Client: The target is the hydrogenase maturation protease from Candidatus Firestonebacteria.

Target sequence: MKEKKAVIIGIGSVLRKDDALGVRIVEVFEKKKSFGKKARLVCGDISGLDILKYFEKDVKVIVIDAADMKLPLGTVKAFKPEEIITKIEGPSGSTHGFNLTHTLEIAKSLNMADSIVIIGVQPDDASFGLELSKEIRILFPRIVKETAKIITALL

Starting binder: DEIVEAIEKKNKAELRRLLRLARGAYRFQRARVRRERGARGPASPDDVELLRFLRRVIRIVEETLARR

The predicted pose of the binder on its target:
């Protein structure tokens, strides 16, 4: 019997267009029942600090968030916490609260998880709005597919 | 107990950085818990537990630094 080895956490503000990318991606995984019993799926407007509530020893933590990586729109890329502390920012006007990267640094420093990976997705527009931007909506099926591919390789 | 072990293995520079991060997190969470109480009703038990956890981390780091 396989036991749960990962928690996949999609974060972002659903009130700020592409900032919701992490949430929207995990919502698709929930609808498709992706990854079976290998992973717990969590999403919502979870502040960076609240994410610690989902950490478990011996569980891989995978966080999905919109990130301005200065890359083409919809680019999906995986990072370790130490790679992102100074380089990845949320979209302009993000409402995550306490800095996510600092939260993940605390978690790593305290050995609160087996491993921690951030999957960043390059947004187009994080202004106020309830839907992903048009450009990101066009790319969204590809974004979901690439994200799932990365997650499967990490499991 | 595993938190204590993780903290005790760290050098002074690592402890000082963790202390800065934990104190920042604590101040943010304390302000959040206070706003919840002001808005209506008691703060979420989970939010209070996170506050308590951060306070514990700070105490252990401070004690570890004091011993060095």
């Amino acid at each position: 019997m396989k036991e749960k080895k990962a928690v996949i956490i999609g974060i972002g503000s659903v009130l700020r267009k592409d900032d919701a990318l992490g949430v929207r991606i995990v919502e698709v995984f929930e609808k498709k029942k992706s990854f079976g019993k290998k992973a717990r799926l969590v999403c919502g407007d979870i502040s960076g600090l609240d994410i610690l509530k989902y950490f478990e020893k011996d569980v891989k933590v995978i966080v999905i968030d919109a990130a301005d990586m200065k890359l083409p729109l919809g680019t999906v890329k995986a990072f370790k916490p130490e790679e992102i502390i100074t380089k990845i920012e949320g979209p302009s006007g993000s409402t995550h609260g306490f800095n996510l990267t600092h939260t993940l640094e605390i978690a790593k420093s305290l050995n609160m998880a087996d491993s921690i990976v951030i999957i960043g997705v390059q947004p187009d527009d994080a202004s106020f709005g309830l839907e992903l931007s048009k450009e990101i909506r066009i790319l969204f099926p590809r974004i979901v597919k690439e994200t799932a591919k990365i997650i499967t390789a990490l499991l | 107990d595993e938190i204590v072990e993780a903290i005790e293995k760290k050098n002074k520079a690592e402890l000082r950085r963790l202390l800065r991060l934990a104190r920042g997190a604590y101040r943010f969470q304390r302000a959040r818990v206070r706003r919840e109480r002001g808005a209506r009703g008691p703060a979420s038990p989970d939010d209070v537990e996170l506050l308590r956890f951060l306070r514990r981390v700070i105490r252990i780091v401070e004690e570890t630094l004091a011993r060095r």

Consultant: Every structure and binding outcome here is a computed prediction, with no affinity measurement behind it.

Client: What do the binder replacements L18A and V57I do together?

Consultant: Their predicted effect is negative. One shrinks a side chain in helix 2 and the other enlarges one in helix 3, but neither this design nor the start has a reliable placement on the target. The start remains the template, the best design so far.

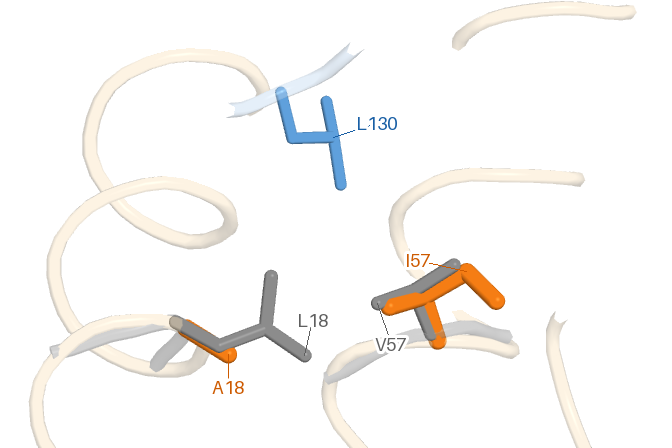
L18A and V57I near target L130, with the old binder overlaid on the new pose; old side chains are gray, new ones orange and target residues blue. Throughout, dashed lines are the polar contacts of just the one model drawn; the text counts only contacts that most of the models share.

Client: What about E2R, in helix 1?

Consultant: It is predicted to weaken binding. The charge reverses, but with the binding mode still uncertain, no contact explains the loss.

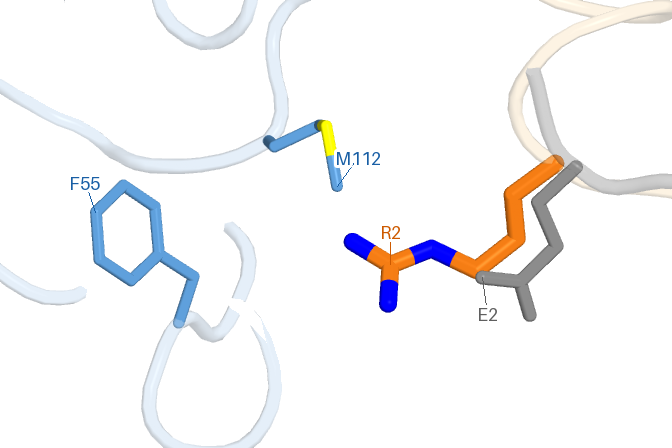
E2R near target F55 and M112, with the old binder overlaid on the new pose.

Client: And F28Y, in helix 2?

Consultant: The predicted effect is neutral. Tyrosine keeps the aromatic ring and adds a hydroxyl, and the pose stays unresolved. The template keeps F28.

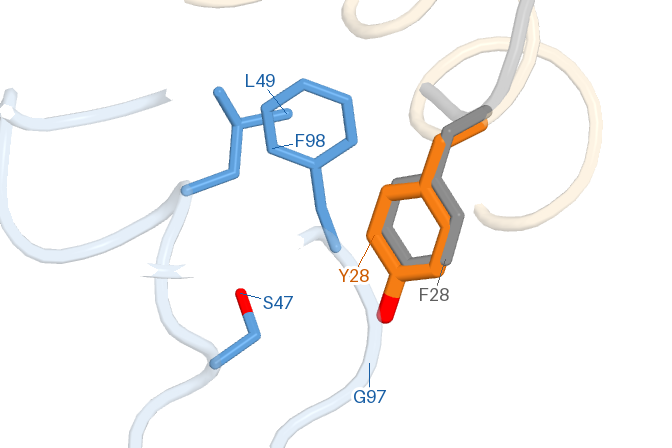
F28Y with target S47, L49, G97 and F98.

Client: Suppose we combine Q29I and L50Q?

Consultant: The pair is computed to be unfavorable. Helix 2 gains a hydrophobic side chain and helix 3 loses one, but there are no dependable contacts to compare.

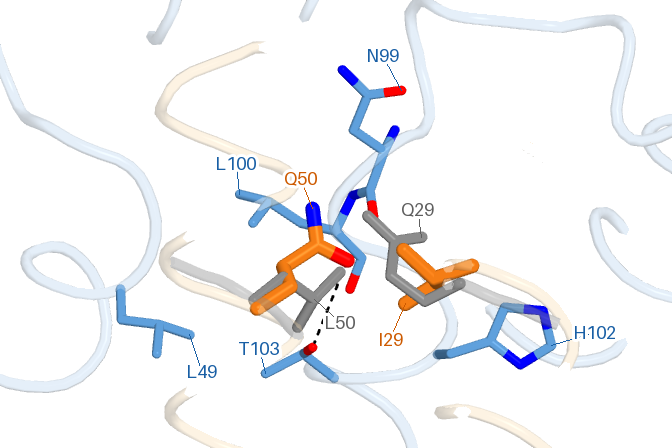
Q29I and L50Q near target L49, N99 and H102, with the old binder overlaid on the new pose.

Client: How does I7E fare?

Consultant: Binding is predicted to weaken. A charge replaces a hydrophobic group in helix 1, though the unsettled pose leaves the cause open.

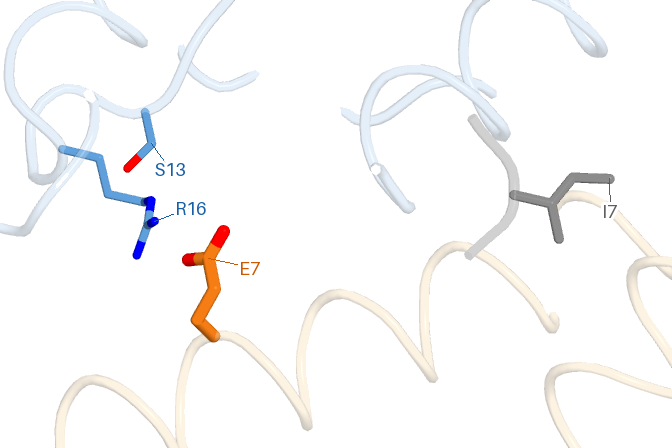
I7E near target S13 and R16, with the old binder overlaid on the new pose.

Client: And L54Q, in helix 3?

Consultant: The predicted effect is negative. Neither version docks convincingly; losing leucine might disturb the binder's own packing, but that is conjecture.

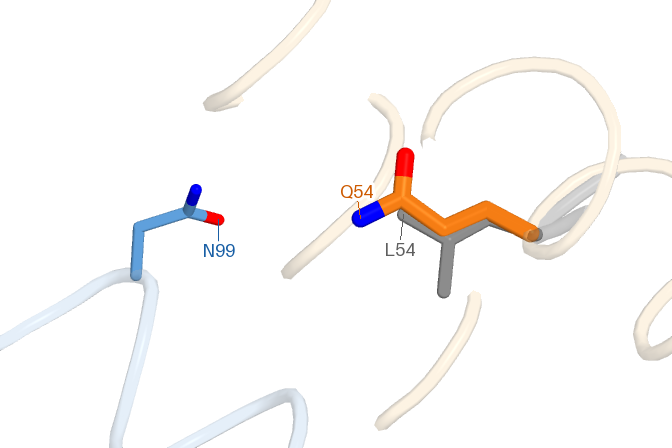
L54Q near target N99, with the old binder overlaid on the new pose.

Client: What happens with E2D and A25R?

Consultant: Together they are computed to be unfavorable. One shortens an acid and the other adds a long, positive side chain to helix 2. With no trustworthy pose, I cannot assign the loss to either.

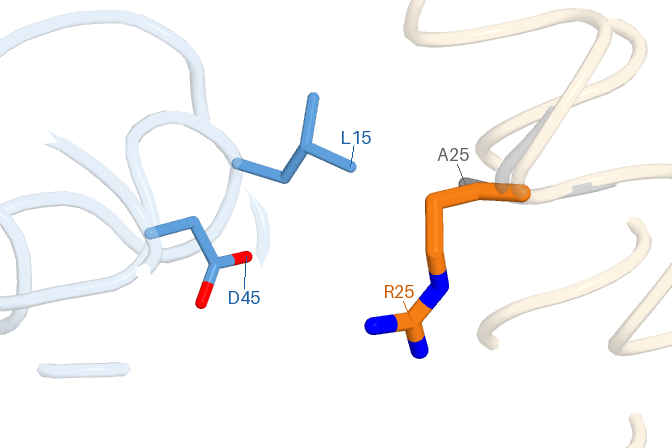
A25R near target L15 and D45, with the old binder overlaid on the new pose.

Client: What about Q29N with L54R?

Consultant: This design is predicted to weaken binding, and its placement remains unclear. Both polar replacements of binder L54 so far accompany a loss, though here Q29N could contribute.

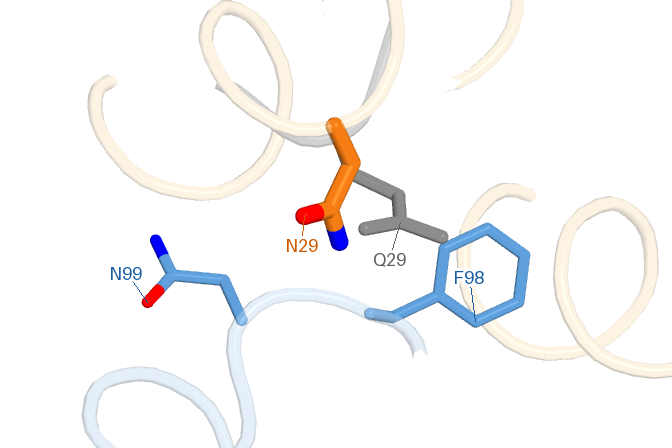
Q29N near target F98 and N99, with the old binder overlaid on the new pose.

Client: And V57L alone?

Consultant: It has a negative predicted effect. Leucine is still hydrophobic, only larger and differently branched, and no reliable contacts show why that matters.

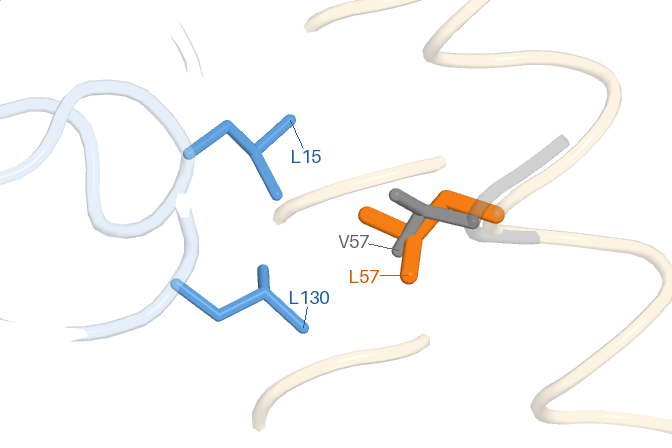
V57L near target L15 and L130, with the old binder overlaid on the new pose.

Client: How do L21D and F28M perform?

Consultant: They are computed to be unfavorable. Helix 2 gains an acid and loses an aromatic ring, with the pose still undetermined. The start is still the template.

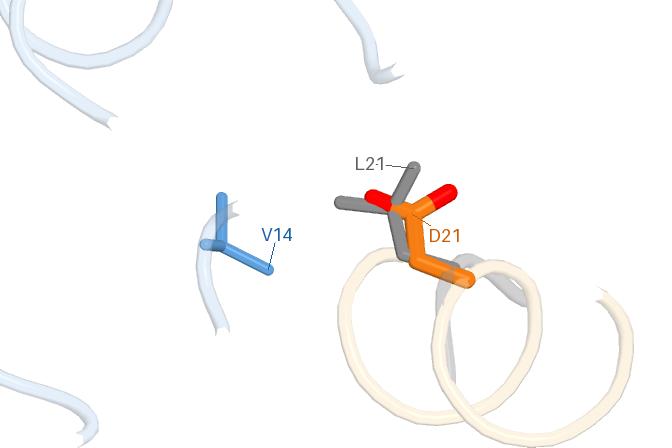
L21D near target V14, with the old binder overlaid on the new pose.

Client: What about D1S with A6V?

Consultant: The pair is predicted to strengthen binding, and a credible pose emerges. Binder V6, in helix 1, rests against target L110 and N111, while S1 at the tip makes no lasting contact. Valine plausibly offers the leucine more hydrophobic surface than alanine does, but neither replacement is tested alone. This becomes the template.

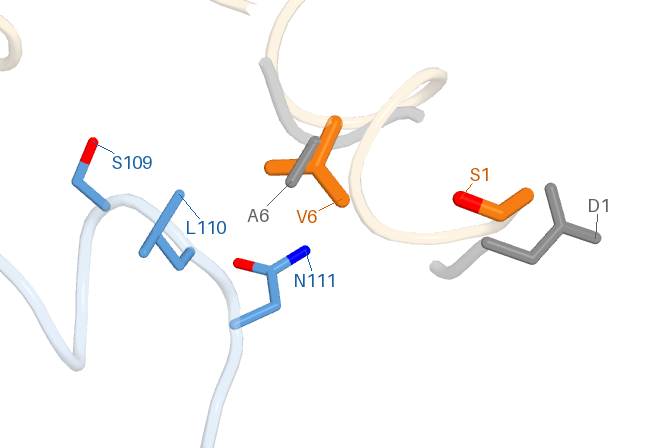
The design with A6V and D1S, with target S109, L110 and N111.

Client: What does R34M do to it?

Consultant: Predicted binding is essentially unchanged. This helix 2 position has no persistent target contact as arginine or methionine, which may explain the indifference. R34 stays.

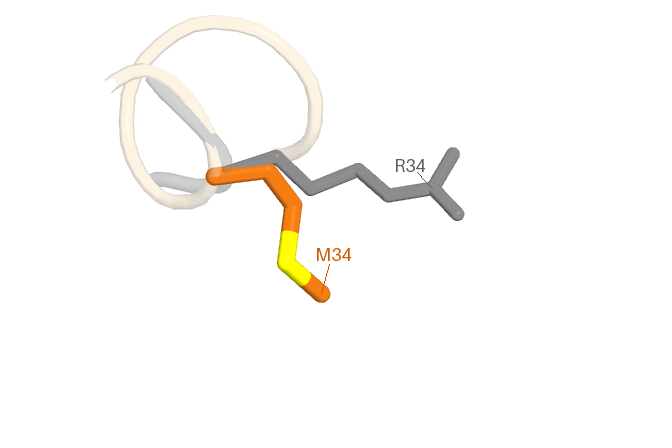
R34M, with no target residue close enough to draw.

Client: And L21V with L54E?

Consultant: The predicted effect is strongly negative, and the pose is no longer dependable. In the template, binder L21 lies against target H102, E105 and I106, which the shorter valine may struggle to reach. Binder L54 has no stable target contact, so glutamate there might instead disturb the fold. Either could be responsible.

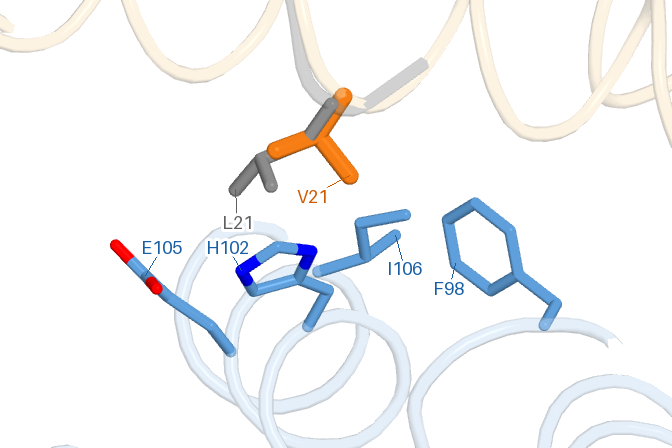
L21V overlaid on the earlier design's pose, with target F98, H102, E105 and I106.

Client: How about D46S, in helix 3?

Consultant: It is predicted to strengthen binding greatly. The aspartate touches target K53 without forming a salt bridge. Serine keeps that contact and adds a hydrogen bond, and binder L50 now meets K53 too. The smaller, neutral side chain probably lets the helix settle better around the lysine. This is the new template.

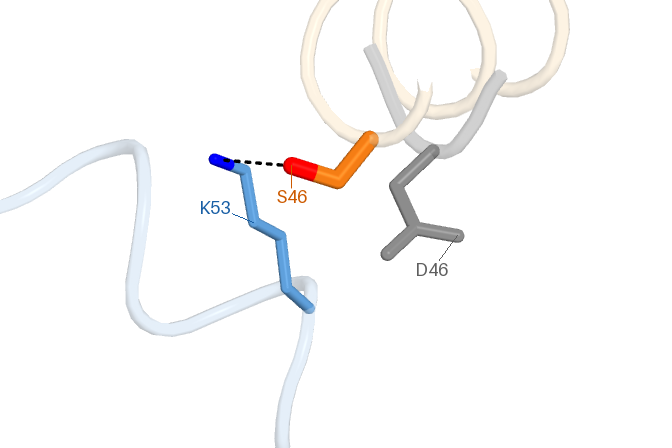
D46S with target K53.

Client: What follows from A25L?

Consultant: It is computed to be highly unfavorable. Binder A25 nestles against target L49 and F98. Leucine keeps L49 but trades F98 for N99, T103 and I106, and binder L18 also reaches I106. Meanwhile, binder F28 leaves target G97, and binder R32 loses its salt bridge to target D50, along with its proximity to the like-charged K53. The extra bulk seems to shift helix 2 out of place, so A25 stays.

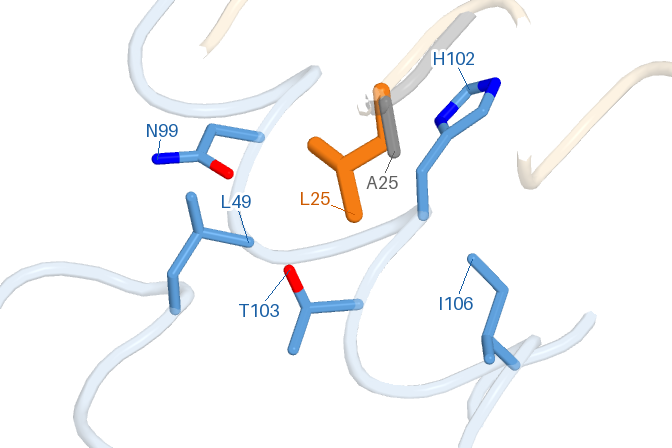
A25L with target L49, N99, T103 and I106, with the old binder overlaid on the new pose.

Client: And binder E49R, in helix 3?

Consultant: The predicted effect is positive. Neither side chain holds a target contact, so contacts do not explain the gain. Longer-range electrostatics or helix stability could be involved. The template takes on R49.

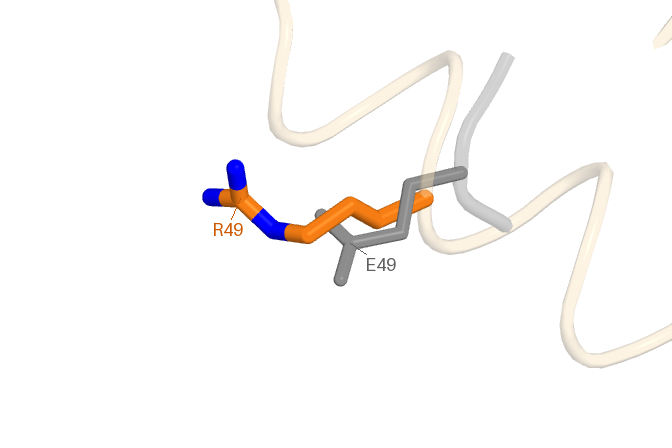
E49R, with no target residue close enough to draw.

Client: What about I3T together with G24A?

Consultant: They are computed to be about neutral. Binder I3 touches target L110, and threonine gives that up. Binder G24 only grazes target F98, whereas alanine's methyl sits against it. Binder F28 also gains target S47, while binder S46 loses its hydrogen bond to K53. Gains and losses may cancel, and the template is unchanged.

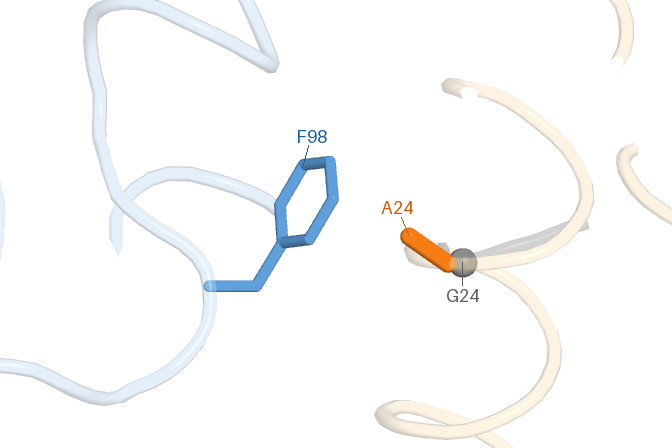
G24A with target F98.

Client: And F28K?

Consultant: Binding is predicted to weaken sharply. Binder F28 lies against target L49 and F98, and with lysine the binder has no reliable placement. A flexible, charged side chain probably suits this hydrophobic patch poorly. Tyrosine's earlier neutrality fits a preference for a ring, although that template's pose was uncertain.

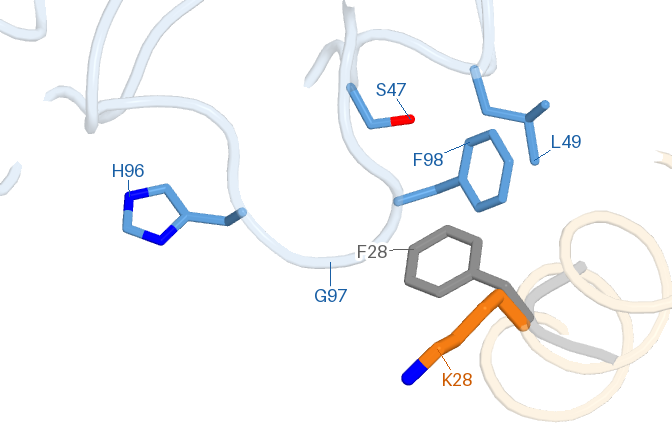
F28K overlaid on the earlier design's pose, with target S47, L49, H96, G97 and F98.

Client: Which design is best overall?

Consultant: The one carrying D1S, A6V, D46S and E49R. It has a confidently modelled interface and is predicted to bind far better than the start.

Final binder: SEIVEVIEKKNKAELRRLLRLARGAYRFQRARVRRERGARGPASPSDVRLLRFLRRVIRIVEETLARR

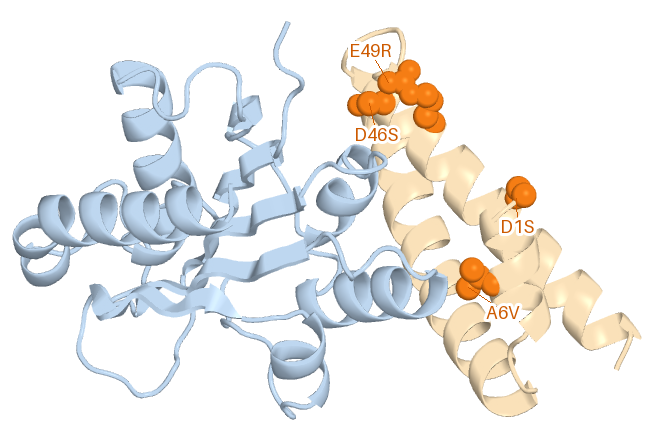
The final complex, with the target pale blue, the binder pale orange and side chains that differ from the start as orange spheres.

Client: So what does this target want from a binder?

Consultant: The predictions favor hydrophobic cover over two neighboring patches. Around target L110, binder I3, V6, I7, F53 and V57 gather, with F53 also reaching M112. At target L49 and F98, they favor a small side chain at binder position 25 and an aromatic one at 28. Binder L21 lies against target H102, E105 and I106, and binder L50 against target L49, L52 and K53.

Polar contacts complete the modelled interface. Binder K10 hydrogen bonds to target S109, and binder R17, R32 and D47 form salt bridges with target E105, D50 and K53, respectively, though none of these is tested by replacement. Serine is favored over aspartate at binder position 46, and arginine over glutamate at 49, for reasons the contacts leave open.

The predictions argue against bulk at binder position 25 and lysine at 28. More tentatively, they favor keeping leucine at 21 and avoiding polar side chains at 54, even though that position makes no lasting contact with the target.